Mutating a minibinder against glycine cleavage system H protein

The target was glycine cleavage system H protein.

Target sequence: MEFPKNLRYSEEHEWVRVEGNKAYIGITSFAQAELGDIVFVELPEVGATIQQDEPFGSVESVKTVSELYAPVTGKVVEVNGELEDAPELVNSSPYEQAWMIVVELSDTAELDKLMDADKYEAMVKE

Starting binder: MSVREFQEEAVEIFYRIMAYLIARRDAGIDVEETKREMKRVKRIMRAILRASIQIEEELERLQ

Predicted complex (target, then binder):
């Protein structure tokens, strides 16, 4: 299973793509494979604040409902509205079409707690 | 048919129904009724999945 090298990863299987002072957030190809077909995605509203390691939303699959944990602290500035109509994008395009939220970063030092792709791959293989 | 196979078929039907309703909404056909139908279909699907998970759990306990 391939994990993009330009991303940072949390232990809860969220990925982060940093662009300036903003971060795109989604779940990894490993997480979607473990969950199976995604039927519903619940995300915060624009303007909400999320806190590192706390829940920010949820995904509902054929198997279970799973909480989404914030990999970084920030204010939500964009939410991917496509996922309300097409939650299966989380399965088919987790790193590209199925970014979930964009946040304005509050504390860039939090990025140092995240893993690179090689460390994340080693963790999921344990 | 296993519970897992039922779940997969139910999701495929759900995706096809939603694709149909989304096309109607985007074409402007009965938009408010279509939106109500989309909400109803989502509510039904959530109920189906939750019930199927409970049944799967019971079957696993017997095996």
């Amino acid at each position: 299973m391939e994990f993009p090298k330009n991303l940072r990863y949390s232990e809860e299987h969220e990925w982060v793509r940093v662009e300036g002072n903003k971060a795109y957030i989604g779940i990894t190809s490993f997480a979607q494979a473990e969950l199976g077909d995604i039927v519903f995605v619940e995300l915060p509203e624009v303007g909400a604040t999320i806190q590192q390691d706390e829940p920010f939303g949820s995904v509902e699959s054929v198997k279970t409902v799973s909480e989404l944990y914030a990999p970084v602290t920030g204010k939500v500035v964009e939410v991917n509205g496509e996922l309300e109509d097409a939650p299966e994008l989380v399965n088919s395009s987790p790193y590209e079409q199925a970014w979930m939220i964009v946040v304005e970063l509050s504390d860039t030092a939090e990025l140092d707690k995240l893993m690179d792709a090689d460390k994340y791959e080693a963790m999921v293989k344990e | 048919m296993s519970v897992r196979e039922f779940q997969e078929e139910a999701v495929e039907i759900f995706y096809r129904i939603m694709a149909y309703l989304i096309a109607r909404r985007d074409a402007g056909i009965d938009v408010e009724e279509t939106k109500r139908e989309m909400k109803r279909v989502k509510r039904i699907m959530r109920a189906i999945l939750r019930a199927s998970i409970q049944i799967e759990e019971e079957l696993e306990r017997l095996q």

Nothing here was measured; all structures and outcomes are computed predictions.

The first mutant was Phe14Tyr+Tyr15Arg, on the binder's first helix. Phe14 lay against the target's Val39 and Phe40, while Tyr15 hydrogen-bonded to the backbone of target Ile38 and rested on Glu88. The mutant was predicted to bind more tightly, and both mutations were carried forward. The new residues kept those contacts, and Arg15 added a salt bridge to Glu88, although binder Val11 lost contact with target Val62. Placing a positive charge beside an acid plausibly helped, but neither mutation was tested alone.

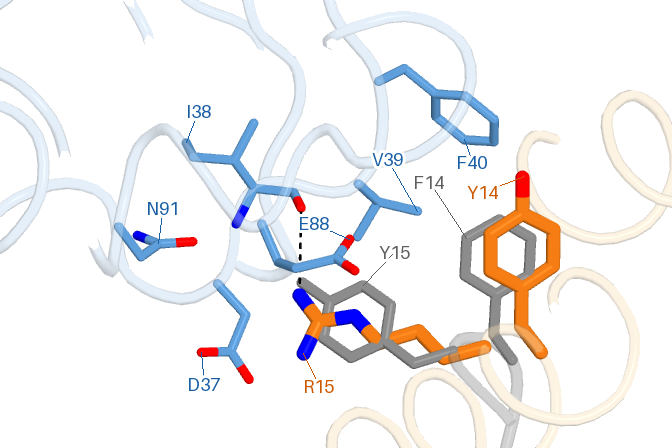
Phe14Tyr+Tyr15Arg, with old side chains in gray, new ones in orange, and target residues including Ile38, Val39, Phe40 and Glu88 in blue. Each close-up shows one of several predicted models, with close polar atoms joined by dashes; a bond that most other predictions lack is treated as absent in the text.

Arg4Lys+Tyr14Gln changed the binder residues touching the target's Lys63 and its Val39 and Phe40 pair, respectively. This was expected to hurt badly compared with the best design so far. No reliable bound structure emerged. Polar glutamine probably covers two hydrophobic side chains less well than a ring does, though the mutation at position 4 may have contributed.

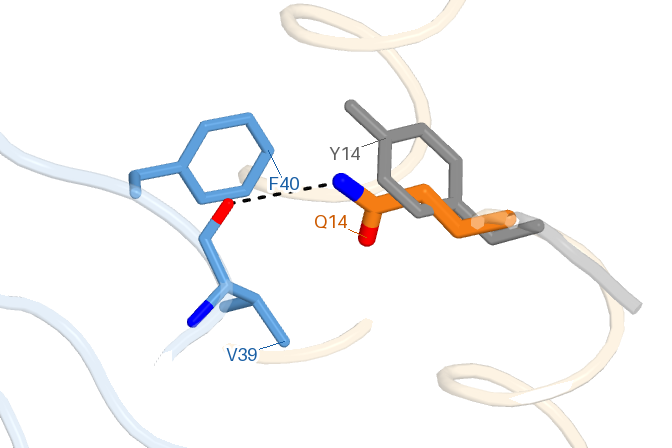
Tyr14Gln beside target Val39 and Phe40.

Arg15Met replaced the arginine that reached both the backbone of target Ile38 and the side chain of Glu88. Predicted binding was much weaker. Methionine only grazed target Ile38 and Val39. It has much of arginine's length but neither its charge nor its hydrogen-bond donors, which suggests that this position needed polar chemistry as well as reach.

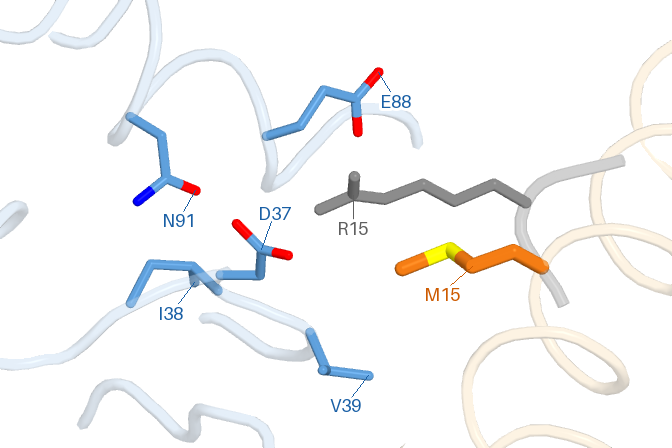
Arg15Met near target Ile38, Val39 and Glu88.

On the binder's second helix, Arg46Leu altered a residue that lay against target Phe40 and formed salt bridges with Glu42 and Glu60. The mutant was predicted to bind far more weakly, and its placement on the target was uncertain. Arginine can offer its hydrocarbon stem to a ring while its charged tip pairs with acids. Leucine could presumably do only the first of those jobs.

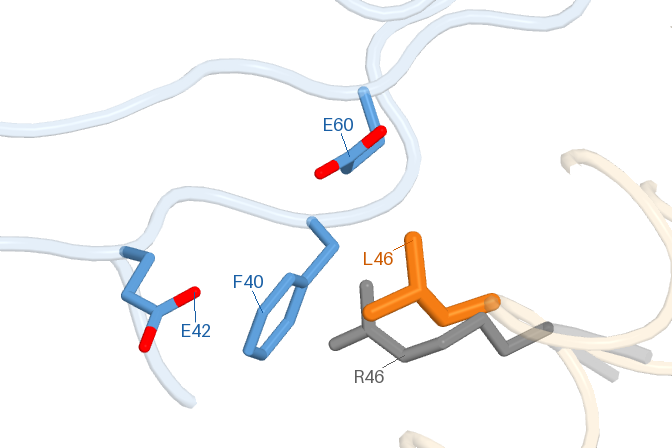
Arg46Leu with target Phe40, Glu42 and Glu60.

Tyr14Arg+Arg50Ala involved both helices: Tyr14 covered target Val39 and Phe40, and Arg50 leaned on target Glu60 in a salt bridge. Together the mutations were expected to hurt severely. The complex could not be modelled with confidence. A charge on the hydrophobic patch and the removal of a partner for Glu60 were both plausible causes.

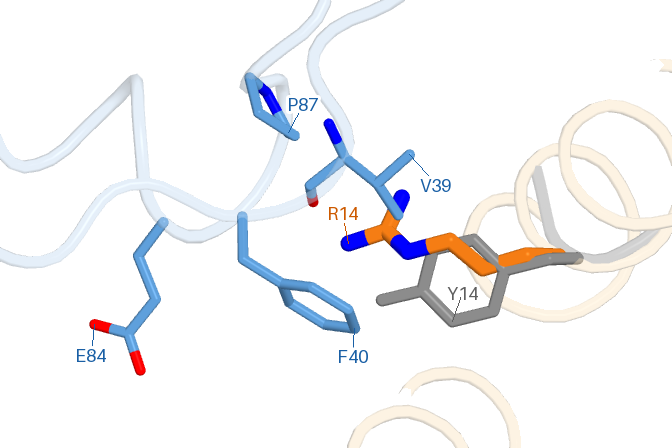
Tyr14Arg, with the mutant laid onto the earlier design's pose, near target Val39, Phe40, Glu84 and Pro87.

In Arg15Val+Arg50Glu, the arginines replaced were the one engaging target Ile38 and Glu88 and the one paired with target Glu60. Much weaker binding was predicted, with no dependable arrangement of the two chains. Valine's side chain cannot hydrogen-bond, and a glutamate at position 50 would probably repel Glu60, so either mutation could have done the damage.

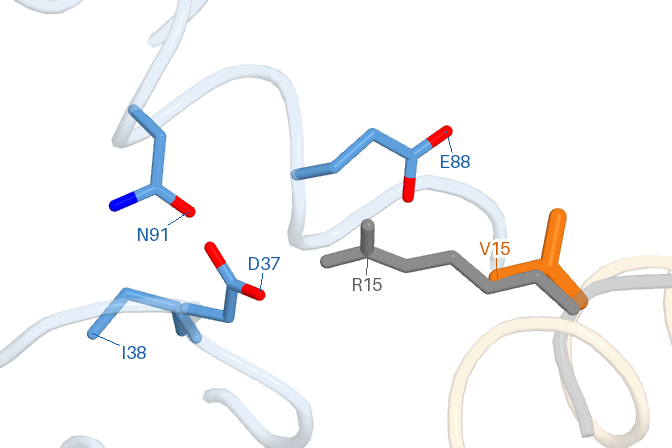
Arg15Val near target Asp37, Ile38 and Glu88.

Ile53Tyr changed a second-helix residue that sat against Val62 and Lys63 in a target loop. This mutant was predicted to bind more tightly and became the best design so far, now carrying Tyr14, Arg15 and Tyr53. The tyrosine hydrogen-bonded to the backbones of target Ser61 and Thr64 and lay along Lys63, Thr64 and Val65. Elsewhere, binder Val11 regained target Val62 and binder Arg50 reached Val65, while binder Gln7 and Arg15 eased away from Val62 and Glu88, respectively. The likely advantage was a broad ring tipped with a hydroxyl, well suited to a loop whose backbone groups were available for bonding.

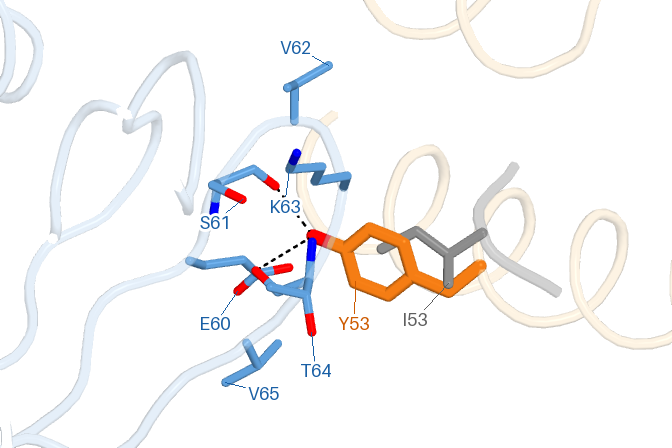
Ile53Tyr beside the target stretch from Glu60 to Val65.

Lys42Arg+Tyr53Ile returned that loop-binding tyrosine to isoleucine and changed a second-helix lysine that touched target Phe40 and paired with Glu84. The combination was expected to hurt greatly. Ile53 still met Lys63 and Thr64 but made no hydrogen bonds to the loop. Arg42 kept the lysine's partners, adding a hydrogen bond to the Glu84 backbone and a salt bridge to target Asp85. Losing the tyrosine may explain part of the drop, and the extra contacts at position 42 were no guarantee of a better design.

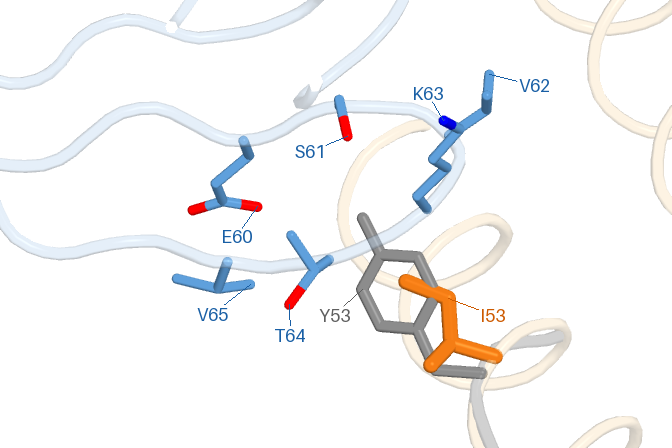
Tyr53Ile with target Ser61, Lys63, Thr64 and Val65.

Glu8Ile+Tyr14Ser combined a mutation at the edge of the interface, where binder Glu8 brushed target Val62, with one at the ring over target Val39 and Phe40. The mutant was predicted to bind much more weakly and gave no trustworthy complex. Small, polar serine probably left the hydrophobic patch uncovered, though its effect was not separated from that of Ile8.

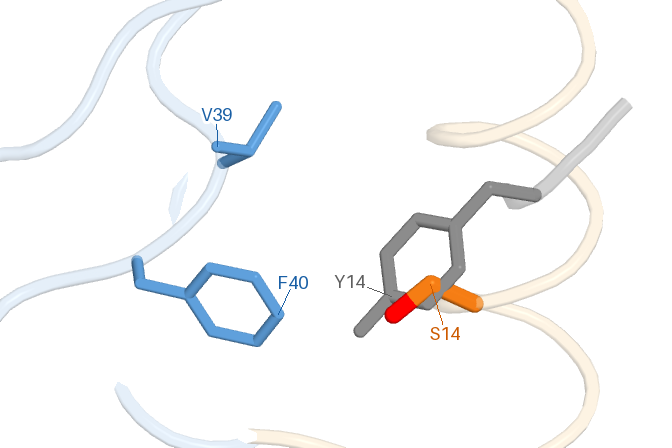
Tyr14Ser next to target Val39 and Phe40.

Glu8Ile+Ile22Trp paired the same edge mutation with one farther along the first helix, where Ile22 rested on target Asp85. A large loss of affinity was predicted. Ile8 still only skimmed Val62, and Trp22 still met Asp85. Binder Lys42 gained a salt bridge to Asp85, but binder Arg15 lost its hydrogen bond to target Ile38 and binder Leu49 lost target Val62. The bulky tryptophan may have shifted how the helices sat, although Ile8 could not be excluded as a cause.

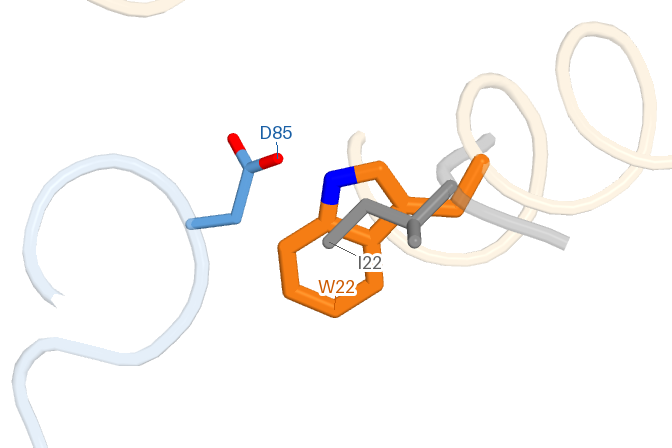
Ile22Trp beside target Asp85.

Gln7Ala+Tyr53Ile replaced a first-helix glutamine in faint contact with target Val62, along with the tyrosine bonded to target Ser61 and Thr64. Predicted binding was about the same, and the mutations were not kept. Ile53 again touched Lys63 and Thr64 without the hydrogen bonds. Binder Glu8 took over from Val11 against Val62, and binder Leu49 gained target Phe40. Alanine may have allowed a compensating adjustment; in any case, the tyrosine's hydrogen bonds were not indispensable in every background.

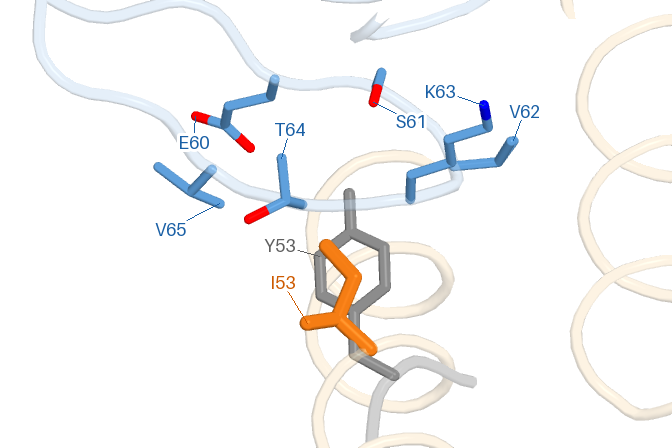
Tyr53Ile against target residues Glu60 through Val65.

Gln7Lys changed only that glutamine on the fringe of target Val62. It was expected neither to help nor to hurt appreciably, so Gln7 stayed. Lysine formed a hydrogen bond to the Val62 backbone, while binder Leu49 traded Val62 for Phe40. A hydrogen bond at the rim competes with water, which may be why this one brought no clear gain.

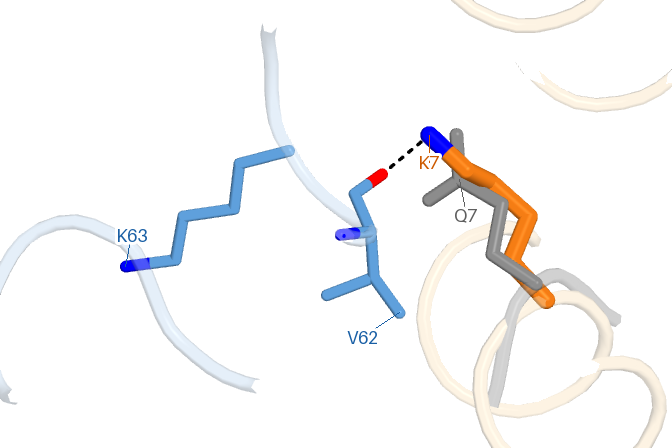
Gln7Lys near target Val62 and Lys63.

Glu8Asp+Ile22Val shortened two binder side chains, one just reaching target Val62 and the other resting on target Asp85. This mutant was predicted to bind more weakly. Val22 kept the Asp85 contact, but Asp8 sat close to the target's Asp37, and binder Leu49 and Tyr53 lost touch with Val62 and Val65, respectively. Repulsion between the aspartates was a reasonable explanation, though the smaller valine might also have mattered.

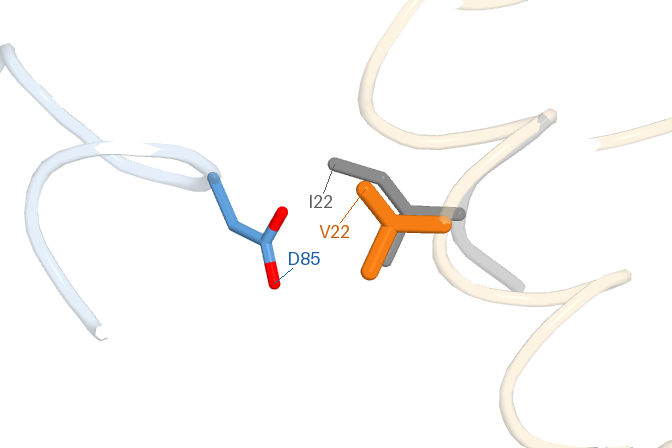
Ile22Val next to target Asp85.

Arg50Val replaced the arginine that lay across target Glu60 and Val65 and formed a salt bridge with the former. On its own, this mutation was expected to hurt a great deal. Valine made no lasting contact with the target, and new contacts between binder Gln7 and target Val62 did not make up for it. Position 50 appeared to need length and positive charge to engage Glu60.

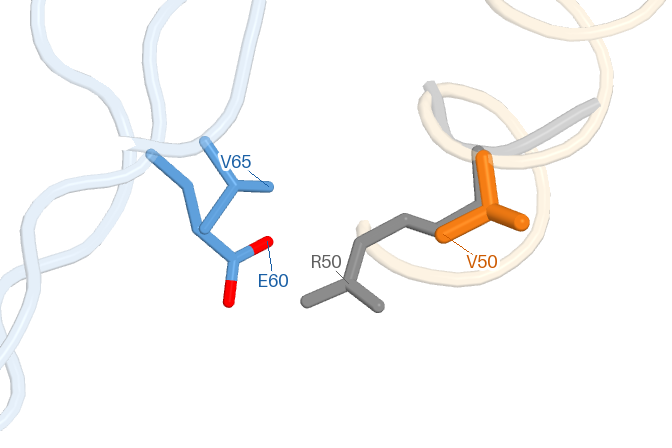
Arg50Val with target Glu60 and Val65.

Arg25Ala+Arg50Lys changed the first-helix arginine paired with target Asp85 and the second-helix arginine at target Glu60 and Val65. Binding was predicted to be far weaker, and the binder could not be placed reliably. Alanine cannot form the Asp85 salt bridge, and lysine may have lacked the reach needed at position 50, but their shares of the loss were unknown.

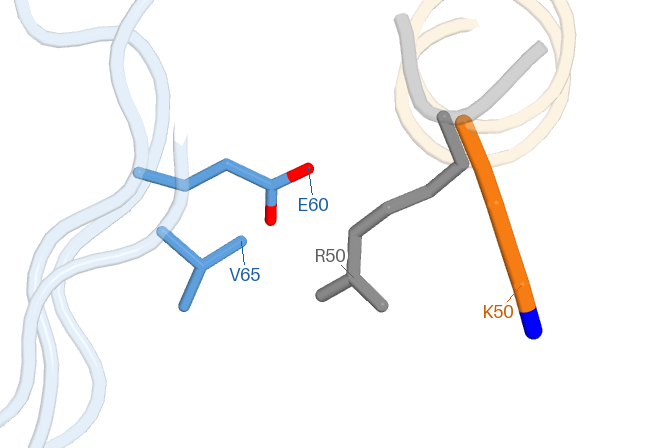
Arg50Lys beside target Glu60 and Val65.

Arg25Lys exchanged one positive residue for another at the salt bridge to target Asp85. The mutant was predicted to bind much more weakly. Lys25 nevertheless kept the bridge, and binder Lys42 gained polar contacts with target Glu84 and Asp85, while binder Leu49 lost Val62. Arginine's broad, flat tip may pair better with a carboxylate, but the contacts did not explain a drop this large.

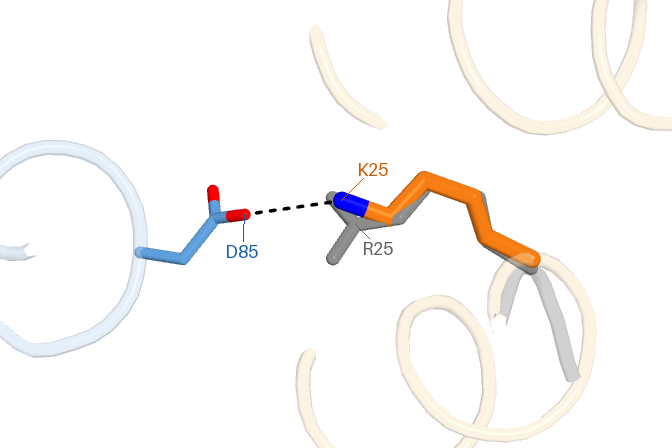
Arg25Lys with target Asp85.

Tyr53Leu put an aliphatic side chain where tyrosine had bonded to the target's Ser61 and Thor64 backbones and covered Lys63 through Val65. It was expected to hurt substantially. Leucine touched only Lys63, and binder Arg50 lost its contact with Val65. Since isoleucine also lacks a hydroxyl yet had been tolerated alongside Ala7, shape and loop coverage probably mattered as well as hydrogen bonding.

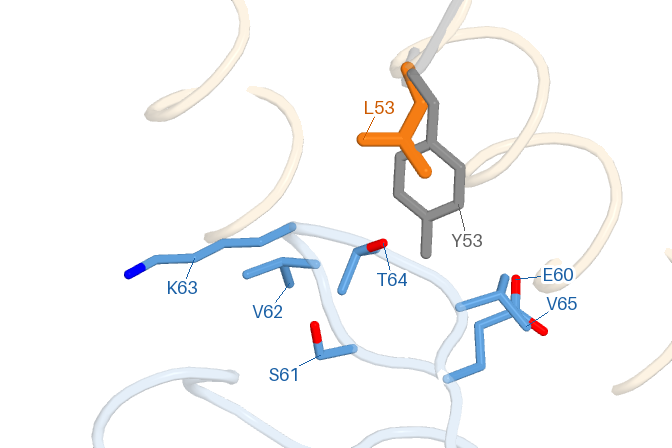
Tyr53Leu near target Ser61, Lys63, Thr64 and Val65.

Tyr53His placed a smaller, polar ring at the same site on the target loop. Weaker binding was predicted, though the loss was less severe than with leucine. Histidine likewise met only Lys63, and binder Leu49 and Arg50 lost target Val62 and Val65, respectively. A ring alone seemed insufficient, perhaps because histidine was too short to reach the backbone groups that tyrosine used.

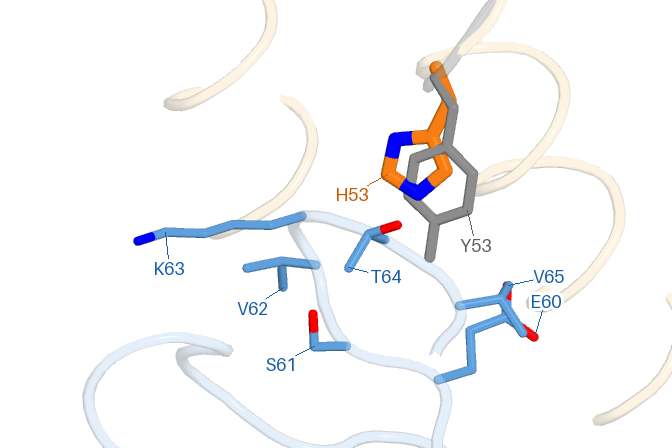
Tyr53His alongside target residues Glu60 through Val65.

The best design overall was Phe14Tyr+Tyr15Arg+Ile53Tyr. It was predicted to bind far more tightly than the starting binder, and its interface was modelled with confidence.

Final binder: MSVREFQEEAVEIYRRIMAYLIARRDAGIDVEETKREMKRVKRIMRAILRASYQIEEELERLQ

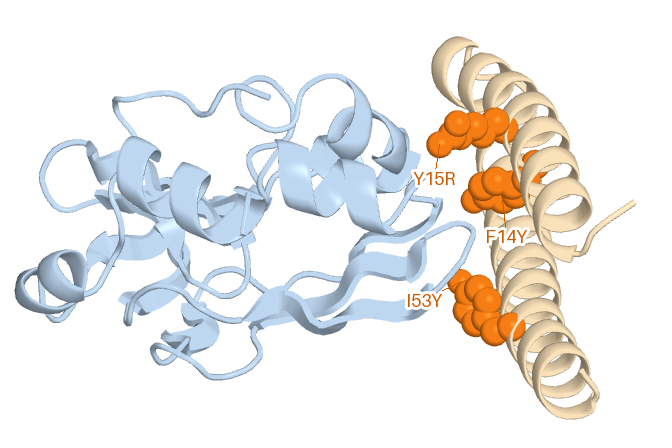
The whole final complex, with the target in pale blue, the binder in pale orange, and side chains that differ from the start as orange spheres.

The predictions favored a binder that covered the target's Val39 and Phe40 and met the surrounding acids with positive charges. Binder Val11, Tyr14, Met45 and Leu49 supplied the hydrophobic cover. An aromatic ring looked best at position 14, although its polar replacements were all tested alongside other mutations. Arginine was favored at binder position 15 for the Ile38 backbone near Glu88, at 25 for Asp85, at 46 for Glu42 and Glu60, and at 50 for Glu60. Binder Lys42 and Ile22 completed the contacts with target Glu84 and Asp85. At position 53, tyrosine was the preferred partner for the target stretch from Ser61 to Val65, offering both surface contact and hydrogen bonds to the backbone, while position 7 appeared tolerant of change.

The predictions argued against replacing those four arginines with neutral or acidic residues, and against assuming that lysine could stand in for them. They also disfavored leucine or histidine at position 53 and, less certainly because the mutations came in pairs, arginine at 42, a different size of side chain at 22, and an aspartate at 8 close to the target's Asp37.